The target is a regulatory protein from Bacillaceae.

Target sequence (residues cited without a prefix): MEKFQTDTHLHMPDLLFVRFCEEEYKVNRGVYNTVEKWFYDQEVHNILQRREAILSFFLFVRTCQKSDGKIKFGHGGLTQLLKKFWCQYKVAQ

Starting antibody Fv (heavy chain H: and light chain L:, each numbered sequentially): VH: QVQLQESGPGLVKPSETLSLTCAVSGHSISPSDLWGWIRQPPGRGLEWIGSIAYGFQTFTNPSLKSRATISVDTSKNQFSLKLNSVTAADTAVYYCARIDIFYFSFDYWGQGTLVTVSS VL: DIQLTQSPSFLSASVGDRVTIICRASQGIKNELAWYQQKPGKAPKLLIYAASSLQSGVPSRFSGSGSGTEFTLTISSLQPEDFATYYCQQGYSIELTFGQGTKVEIK

In silico complex, binder last:
């Protein structure tokens, strides 16, 4: 799904945004929920900011997978990826 | 519809910094986007310079030996390239482009801008 | 890095001919290969992504096939507007690379 306009998917109702992530990034609901909760626990409470972090994290994982094909969405590995991403993302913000 | 337009000086002196800006319209740059710079010396093939996912990282062609810096200015909806210590070998048409986040193909391109490195 | 080698580097064909261009990768890249068309003085234009998926607005006479290390771009019936240079590009690695190009001239 291509972005051709102002980034309105950040303003979608929650269910539609979750389905967008599942379809565009090929993640299951459990992975999405874990990631969303993780950013909330990092004090990203604004819904639009949290959705941006979520989408940026999924892009980060894809770039990591292209550098190391063994990286997958897994329970233990997901937390390590989140921490690595967050160190970079906080500084960039 | 997404449109990209390069801008910057067409002539740069050797050893100085090449600096280009890509204006994006029809789409707001976000941390989930991936943007790139490609160049093409006259009569030659295409060379990827680098990409930026501004939420976390830039990626650059190792052949440029870290001379390339890519950045984003979200307030202007622009991303930029700086290439340090240029020589005549850096003379090329420079393109900005959007990168598809699944296939890493370049689906939208700017028109290109020629940069000549000359005394 | 992943090197892409195109063959032929140059070809001359008549309108109506079937044209085939090959791209070989130095290692397996699954289906993460794109094809571009570039006309003189213009930016490249995406034709094919994911080895075989046709980009929106691209004529159906263009098709792509292959996976792993060998990929093919086919023009089923060459038209005068197809005079251009064609490039393959891999997106499998974070370090993106292009083939050296294939120049197609109309006889």
């Amino acid at each position: 799904m291509e972005k051709f306009q102002t980034d309105t998917h950040l303003h979608m109702p929650d269910l539609l945004f979750v389905r967008f992530c599942e379809e565009e990034y090929k993640v299951n609901r459990g992975v999405y929920n874990t990631v969303e909760k993780w950013f909330y626990d990092q004090e990203v409470h604004n819904i639009l900011q949290r959705r941006e972090a979520i989408l940026s994290f999924f892009l980060f994982v894809r770039t990591c997978q292209k550098s190391d094909g063994k990286i997958k969405f897994g329970h233990g590995g997901l937390t390590q990826l989140l921490k690595k991403f967050w160190c970079q993302y906080k500084v960039a913000q | 519809q997404v449109q990209l337009q390069e801008s910057g000086p067409g002539l740069v002196k050797p050893s100085e910094t090449l600096s280009l800006t890509c204006a994006v319209s029809g789409h707001s740059i976000s941390p989930s986007d991936l943007w790139g710079w490609i160049r093409q010396p006259p009569g030659r093939g295409l060379e990827w310079i680098g990409s930026i996912a501004y939420g976390f990282q830039t990626f650059t062609n190792p052949s440029l030996k870290s001379r390339a810096t890519i950045s984003v200015d979200t307030s202007k909806n622009q991303f930029s390239l700086k290439l340090n210590s240029v020589t005549a070998a850096d003379t090329a048409v420079y393109y900005c482009a959007r990168i598809d986040i699944f296939y890493f193909s370049f689906d939208y391109w700017g028109q290109g801008t020629l940069v000549t490195v000359s005394s | 890095d992943i090197q892409l080698t195109q063959s032929p580097s140059f070809l001359s064909a008549s309108v109506g001919d079937r044209v085939t261009i090959i791209c070989r990768a130095s290692q397996g890249i699954k289906n993460e290969l794109a094809w571009y068309q570039q006309k003189p003085g213009k930016a490249p234009k995406l034709l094919i992504y994911a080895a075989s998926s046709l980009q929106s607005g691209v004529p159906s006479r263009f098709s792509g096939s292959g996976s792993g290390t060998e990929f093919t771009l086919t023009i089923s019936s060459l038209q005068p507007e197809d005079f251009a240079t064609y490039y393959c590009q891999q997106g499998y690695s974070i370090e993106l690379t292009f083939g050296q190009g294939t120049k197609v001239e109309i006889k």

All structures and binding effects here are computed rather than measured, so they may be mistaken.

## Round 1

H:Gly26Tyr outperforms the starting design in silico and becomes the running best. Neither residue at this CDR-H1 position makes lasting contact with the target, so the contacts do not explain the gain. Replacing a flexible glycine may restrain the loop.

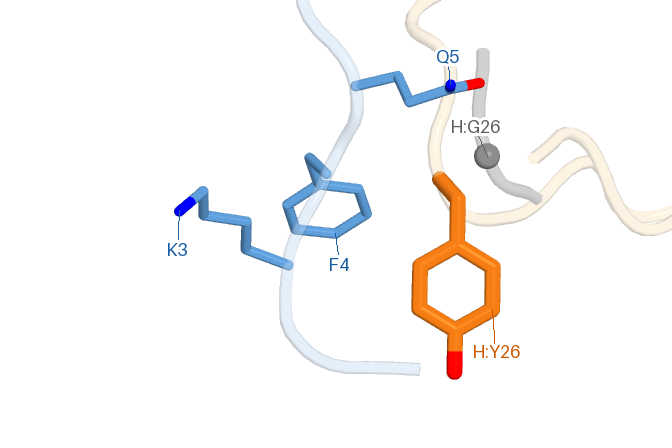
H:Gly26Tyr near target Lys3, Phe4 and Gln5, with the old side chain gray, the new one orange and target residues blue. Only one of the repeated predictions is pictured each time, with dashes for its possible hydrogen bonds; the text counts only contacts that most of the models share.

## Round 2

H:Ile101Val, in CDR-H3, is superior by the score and is carried forward. Isoleucine rests against target Tyr25 and Leu59, whereas valine keeps only Leu59. Target Lys3 gains a salt bridge to H:Asp100, a hydrogen bond to L:Gln55 and contact with H:Tyr103. The shorter side chain may let the loop settle while remaining hydrophobic.

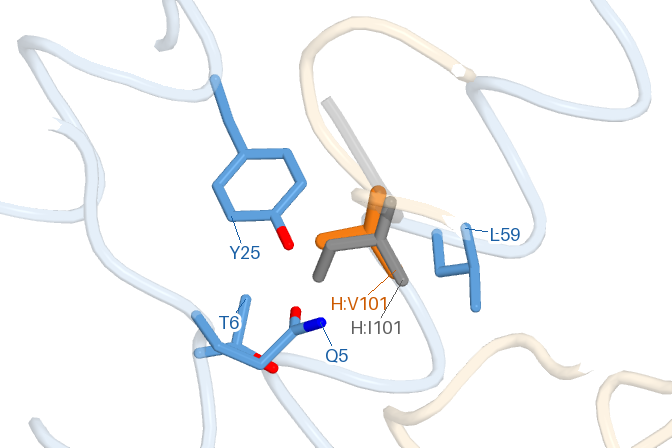
H:Ile101Val with target Gln5, Thr6, Tyr25 and Leu59.

## Round 3

H:Tyr54Phe underperforms the running best by a wide margin in silico. This CDR-H2 tyrosine only grazes target Ala92 and Gln93, yet without its hydroxyl the binder cannot be placed reliably. Such light contact does not account for the loss.

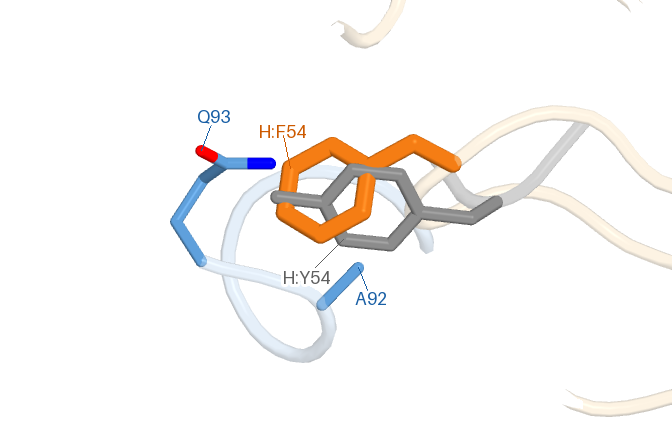
H:Tyr54Phe laid onto the earlier pose, with target Ala92 and Gln93.

## Round 4

With H:Ser32Arg in CDR-H1, the design is far inferior by the score. Serine hydrogen-bonds to target Thr6 and fits against Leu55 and Ser56. Arginine instead forms a salt bridge with Asp7 and contacts Leu10, Glu52 and Leu55.

Although L:Ile94 gains contact with Lys66 and Ser67, H:Ser30 and H:Pro31 lose Glu52, and H:Pro31 loses its backbone hydrogen bond to Ser56. The long side chain probably displaces its own loop, costing more than the salt bridge returns.

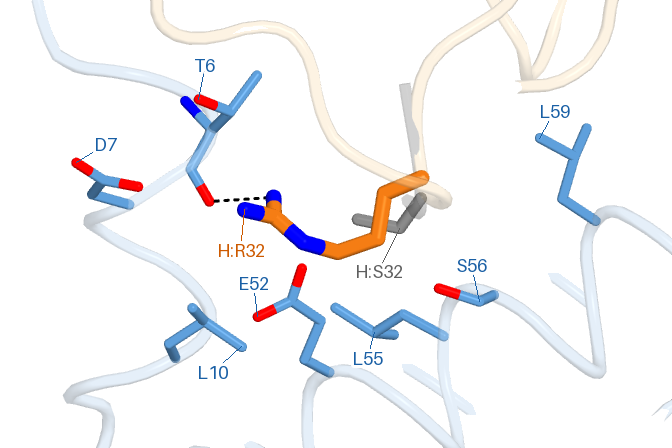
H:Ser32Arg with target Thr6, Asp7, Leu10, Glu52, Leu55 and Ser56.

## Round 5

H:Tyr54Phe + H:Phe106Leu falls far below the running best by the score. H:Phe54 now lies against target Ser56, Leu59 and Phe60, while CDR-H3 position 106 has no persistent target contact with either side chain. H:Ser32 gains a backbone hydrogen bond to Ser56, but H:Arg98 leaves Gln5, and H:Asp100 and L:Gln55 lose contacts with Lys3.

H:Tyr54Phe is damaging alone, so it may suffice to explain this result. The effect of H:Phe106Leu is not isolated.

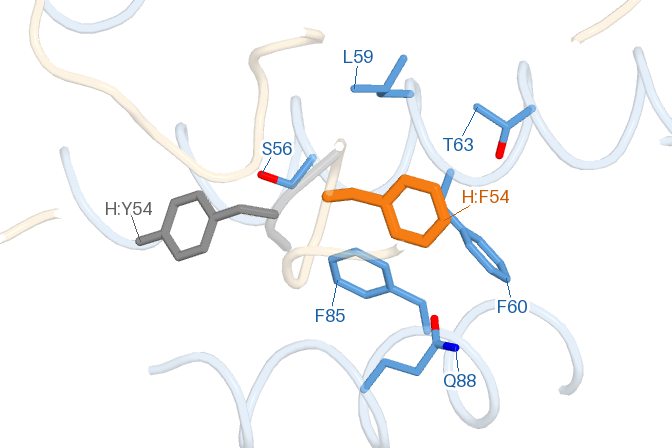
H:Tyr54Phe with target Ser56, Leu59 and Phe60, the old binder laid onto the new pose.

## Round 6

H:Pro31Ser underperforms severely in silico. The CDR-H1 proline sits against target Glu52 and Tyr89, with a backbone hydrogen bond to Ser56. Serine hydrogen-bonds to each of these, but the binder shifts: H:Ser30 loses its hydrogen bond to Glu52, H:Ser32 no longer nestles against Ser56, and H:Phe56 leaves Thr63. Proline's rigidity seems to be worth more than added polar contacts.

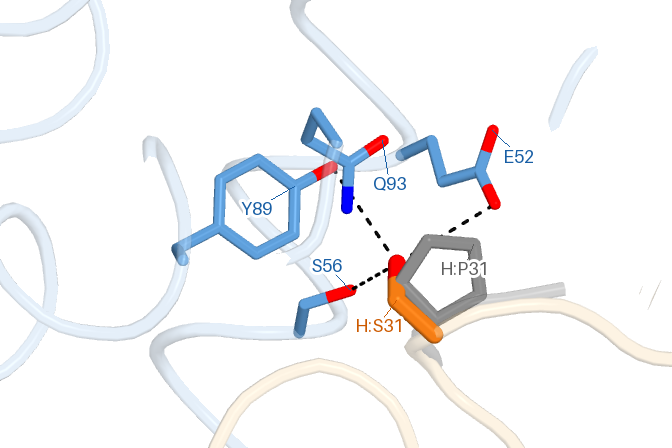
H:Pro31Ser with target Glu52, Ser56, Tyr89 and Gln93.

## Round 7

By the score, L:Ile94Ser is far inferior to the running best. The CDR-L3 isoleucine leans on target Thr63, and the serine variant has no dependable binding geometry. A small polar side chain probably cannot replace this nonpolar cover.

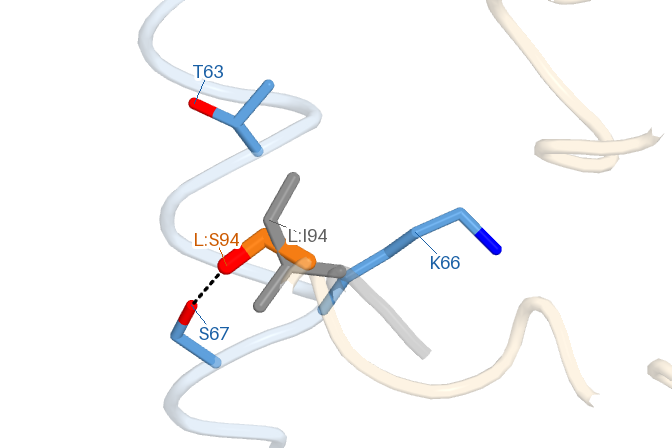
L:Ile94Ser with target Thr63, Lys66 and Ser67.

## Round 8

H:Phe104Tyr, in CDR-H3, also underperforms heavily in silico. Phenylalanine lies against target Thr63 and Lys66, whereas tyrosine leaves the binder's position uncertain. The added hydroxyl may lack room or a hydrogen-bond partner.

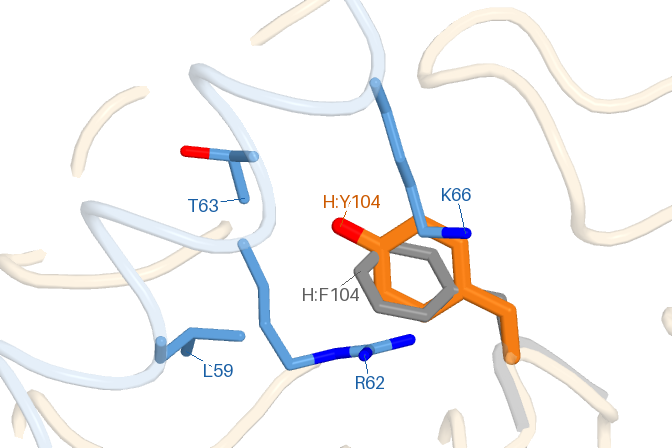
H:Phe104Tyr laid onto the earlier pose, with target Leu59, Arg62, Thr63 and Lys66.

## Round 9

The CDR-H2 swap H:Phe59Leu is greatly inferior by the score. The phenyl ring contacts target Thr63, and with leucine no trustworthy complex emerges. Both side chains are hydrophobic, which suggests that the ring's reach or flat shape matters.

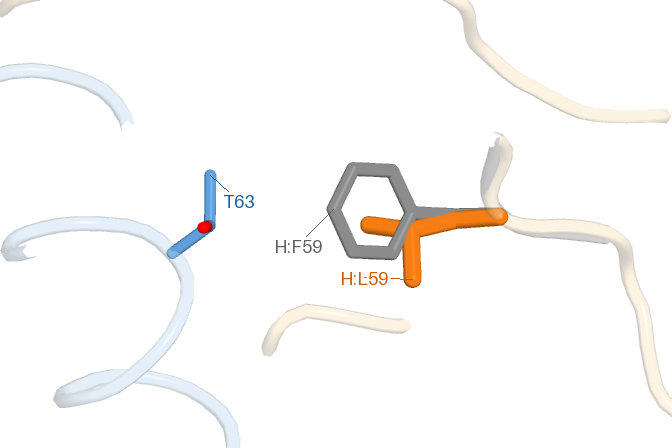
H:Phe59Leu laid onto the earlier pose, with target Thr63.

## Round 10

H:Ile99Trp underperforms by a large margin in silico. This CDR-H3 isoleucine merely brushes target Gln5, and the tryptophan variant is not docked with confidence. Target contacts offer little explanation, though the bulky indole may distort the base of the loop.

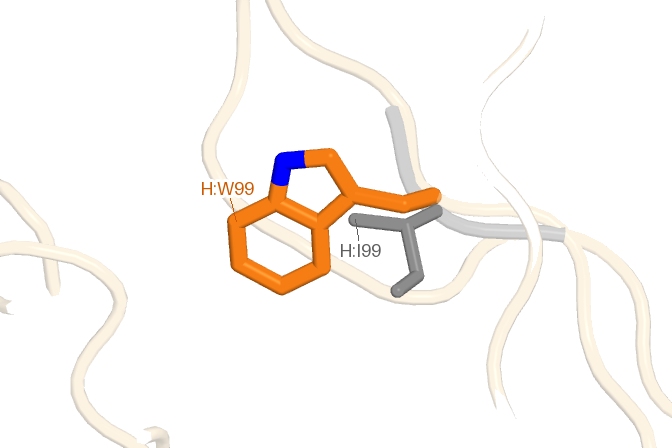
H:Ile99Trp laid onto the earlier pose, with no target residue close enough to be drawn.

## Round 11

H:Val101Ser leaves the design far inferior by the score. Valine contacts target Leu59, while serine yields no reliable placement. Together with round 2, this suggests that the position favors a compact side chain, provided it is hydrophobic.

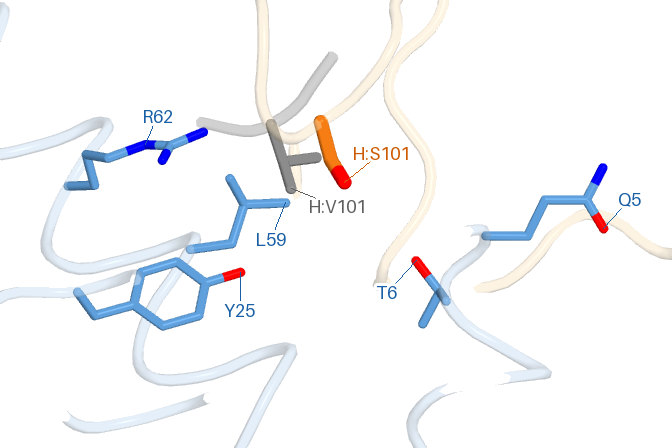
H:Val101Ser with target Tyr25, Leu59 and Arg62.

## Round 12

In silico, H:Leu34Tyr greatly underperforms the running best. The CDR-H1 leucine sits at the edge of contact with target Leu59, and the tyrosine variant's binding mode is unresolved. A larger, more polar ring may crowd the neighboring loops.

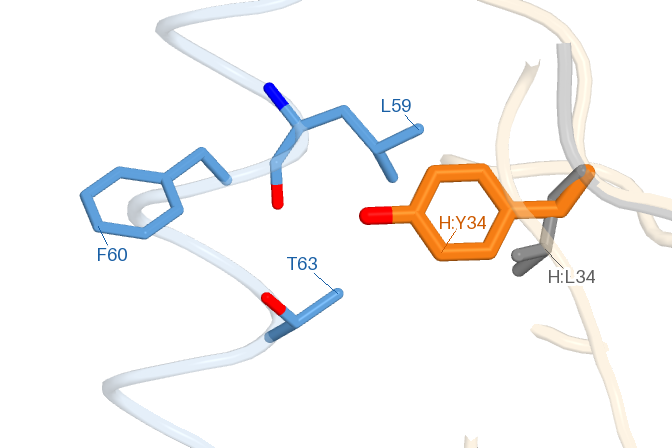
H:Leu34Tyr laid onto the earlier pose, with target Leu59, Phe60 and Thr63.

## Round 13

L:Tyr92Lys, in CDR-L3, is far inferior by the score. Either side chain only skims target Lys66. H:Ser32 gains a backbone hydrogen bond to Ser56, and L:Glu32 a salt bridge to Arg62. However, H:Asp100 loses its salt bridge to Lys3, H:Tyr103 leaves Lys3, and H:Phe102 leaves Phe20. A positive charge beside Lys66 may be repelled and unsettle the interface.

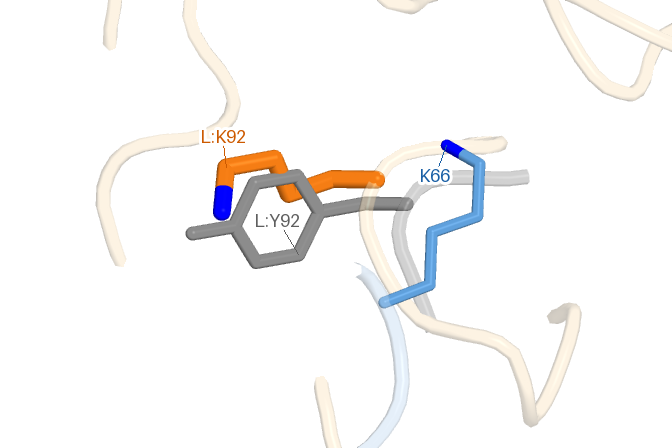
L:Tyr92Lys with target Lys66.

## Round 14

H:Arg98Lys + H:Asp100Asn outperforms the running best in silico and replaces it. In CDR-H3, arginine had contacted target Gln5 and aspartate had formed a salt bridge with Lys3. Neither replacement engages the target consistently.

H:Leu34 now settles against Leu59, H:Val101 reaches Tyr25, and the backbone hydrogen bond to Ser56 passes from H:Pro31 to H:Ser32. H:Phe102 gives up Phe20 and Glu24. Closer packing on the target's helices may outweigh the lost contacts near its N-terminus, but neither swap can be credited separately.

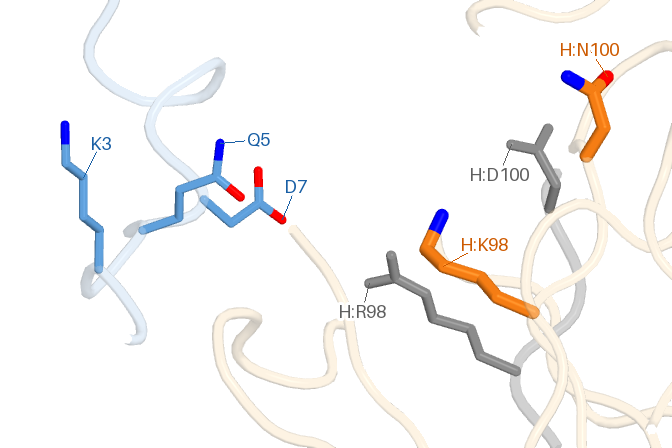
H:Arg98Lys + H:Asp100Asn with target Lys3, Gln5 and Asp7.

## Round 15

H:His27Asn is about level by the score, so the running best is retained. In CDR-H1, histidine lightly brushes target Gln5 and Asp7, and asparagine brushes Gln5 and Thr6. H:Phe104 gains contact with Thr63, without evident benefit. This peripheral position appears to accept either polar residue.

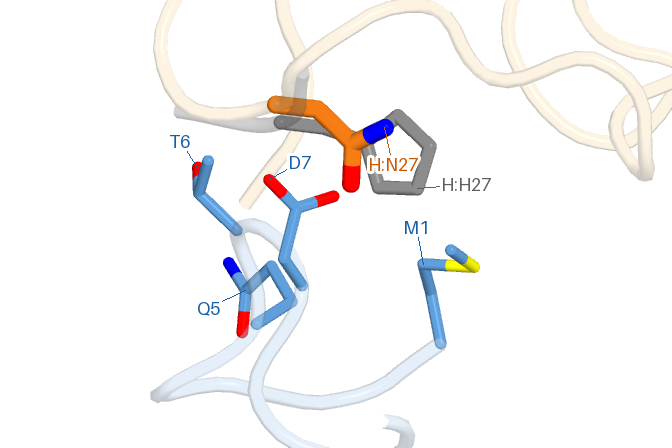
H:His27Asn with target Gln5, Thr6 and Asp7.

## Round 16

H:Gly55Asn underperforms in silico. The CDR-H2 glycine makes faint contact with target Gln88 and Tyr89, and asparagine makes equally faint contact with Ala92. Meanwhile, H:Phe56 loses Leu59 and Thr63, and H:Phe104 loses Leu59. Glycine may permit the turn that holds the adjacent phenylalanine against the helix.

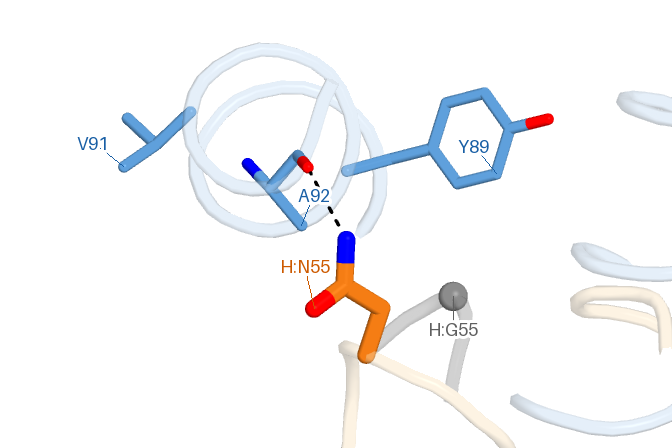
H:Gly55Asn with target Tyr89, Val91 and Ala92.

## Round 17

L:Tyr92Met roughly matches the running best in silico and is not adopted. Methionine, like tyrosine, has only glancing contact with target Lys66. Although the background differs from round 13, the comparison suggests that lysine's charge, rather than loss of the ring, caused the earlier drop.

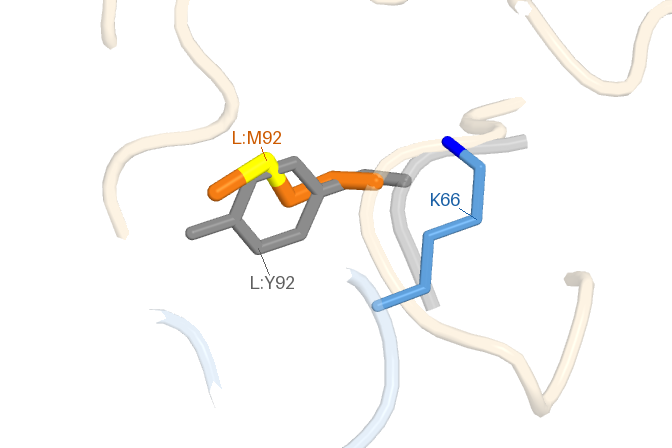
L:Tyr92Met with target Lys66.

## Final design and target preferences

The overall best comes from round 14 and carries H:Gly26Tyr + H:Arg98Lys + H:Asp100Asn + H:Ile101Val. It is far superior to the start by the score, and its interface is modelled with confidence.

Final sequence: VH: QVQLQESGPGLVKPSETLSLTCAVSYHSISPSDLWGWIRQPPGRGLEWIGSIAYGFQTFTNPSLKSRATISVDTSKNQFSLKLNSVTAADTAVYYCAKINVFYFSFDYWGQGTLVTVSS VL: DIQLTQSPSFLSASVGDRVTIICRASQGIKNELAWYQQKPGKAPKLLIYAASSLQSGVPSRFSGSGSGTEFTLTISSLQPEDFATYYCQQGYSIELTFGQGTKVEIK

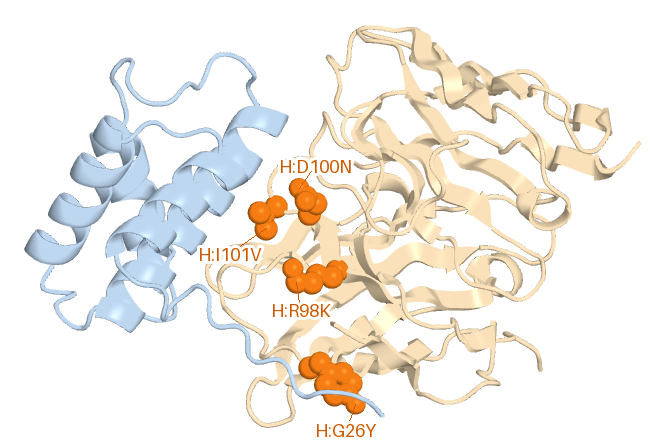
The final complex, with the target pale blue, the binder pale orange and side chains that differ from the start as orange spheres.

The predictions favor hydrophobic cover over the target's helical Leu59, Phe60 and Thr63. H:Phe56 spans this patch. H:Leu34, the compact H:Val101 and H:Phe104 meet Leu59, while H:Phe59 and L:Ile94 meet Thr63. H:Val101 and H:Phe102 extend the cover to Tyr25.

On one side, Glu52, Leu55 and Ser56 suit the rigid H:Pro31 and small H:Ser32. On the other, Arg62 and Lys66 suit the acidic L:Glu32 and backbone hydrogen bonds from H:Phe102, with L:Gly91 also bonding to Lys66. The salt bridge to target Lys3 appears dispensable.

The predictions argue against added bulk at H:32, H:34 and H:99, serine at H:31, H:101 or L:94, and positive charge at L:92. They also favor keeping H:Tyr54, H:Gly55, H:Phe59 and H:Phe104, where even modest chemical changes are costly in silico.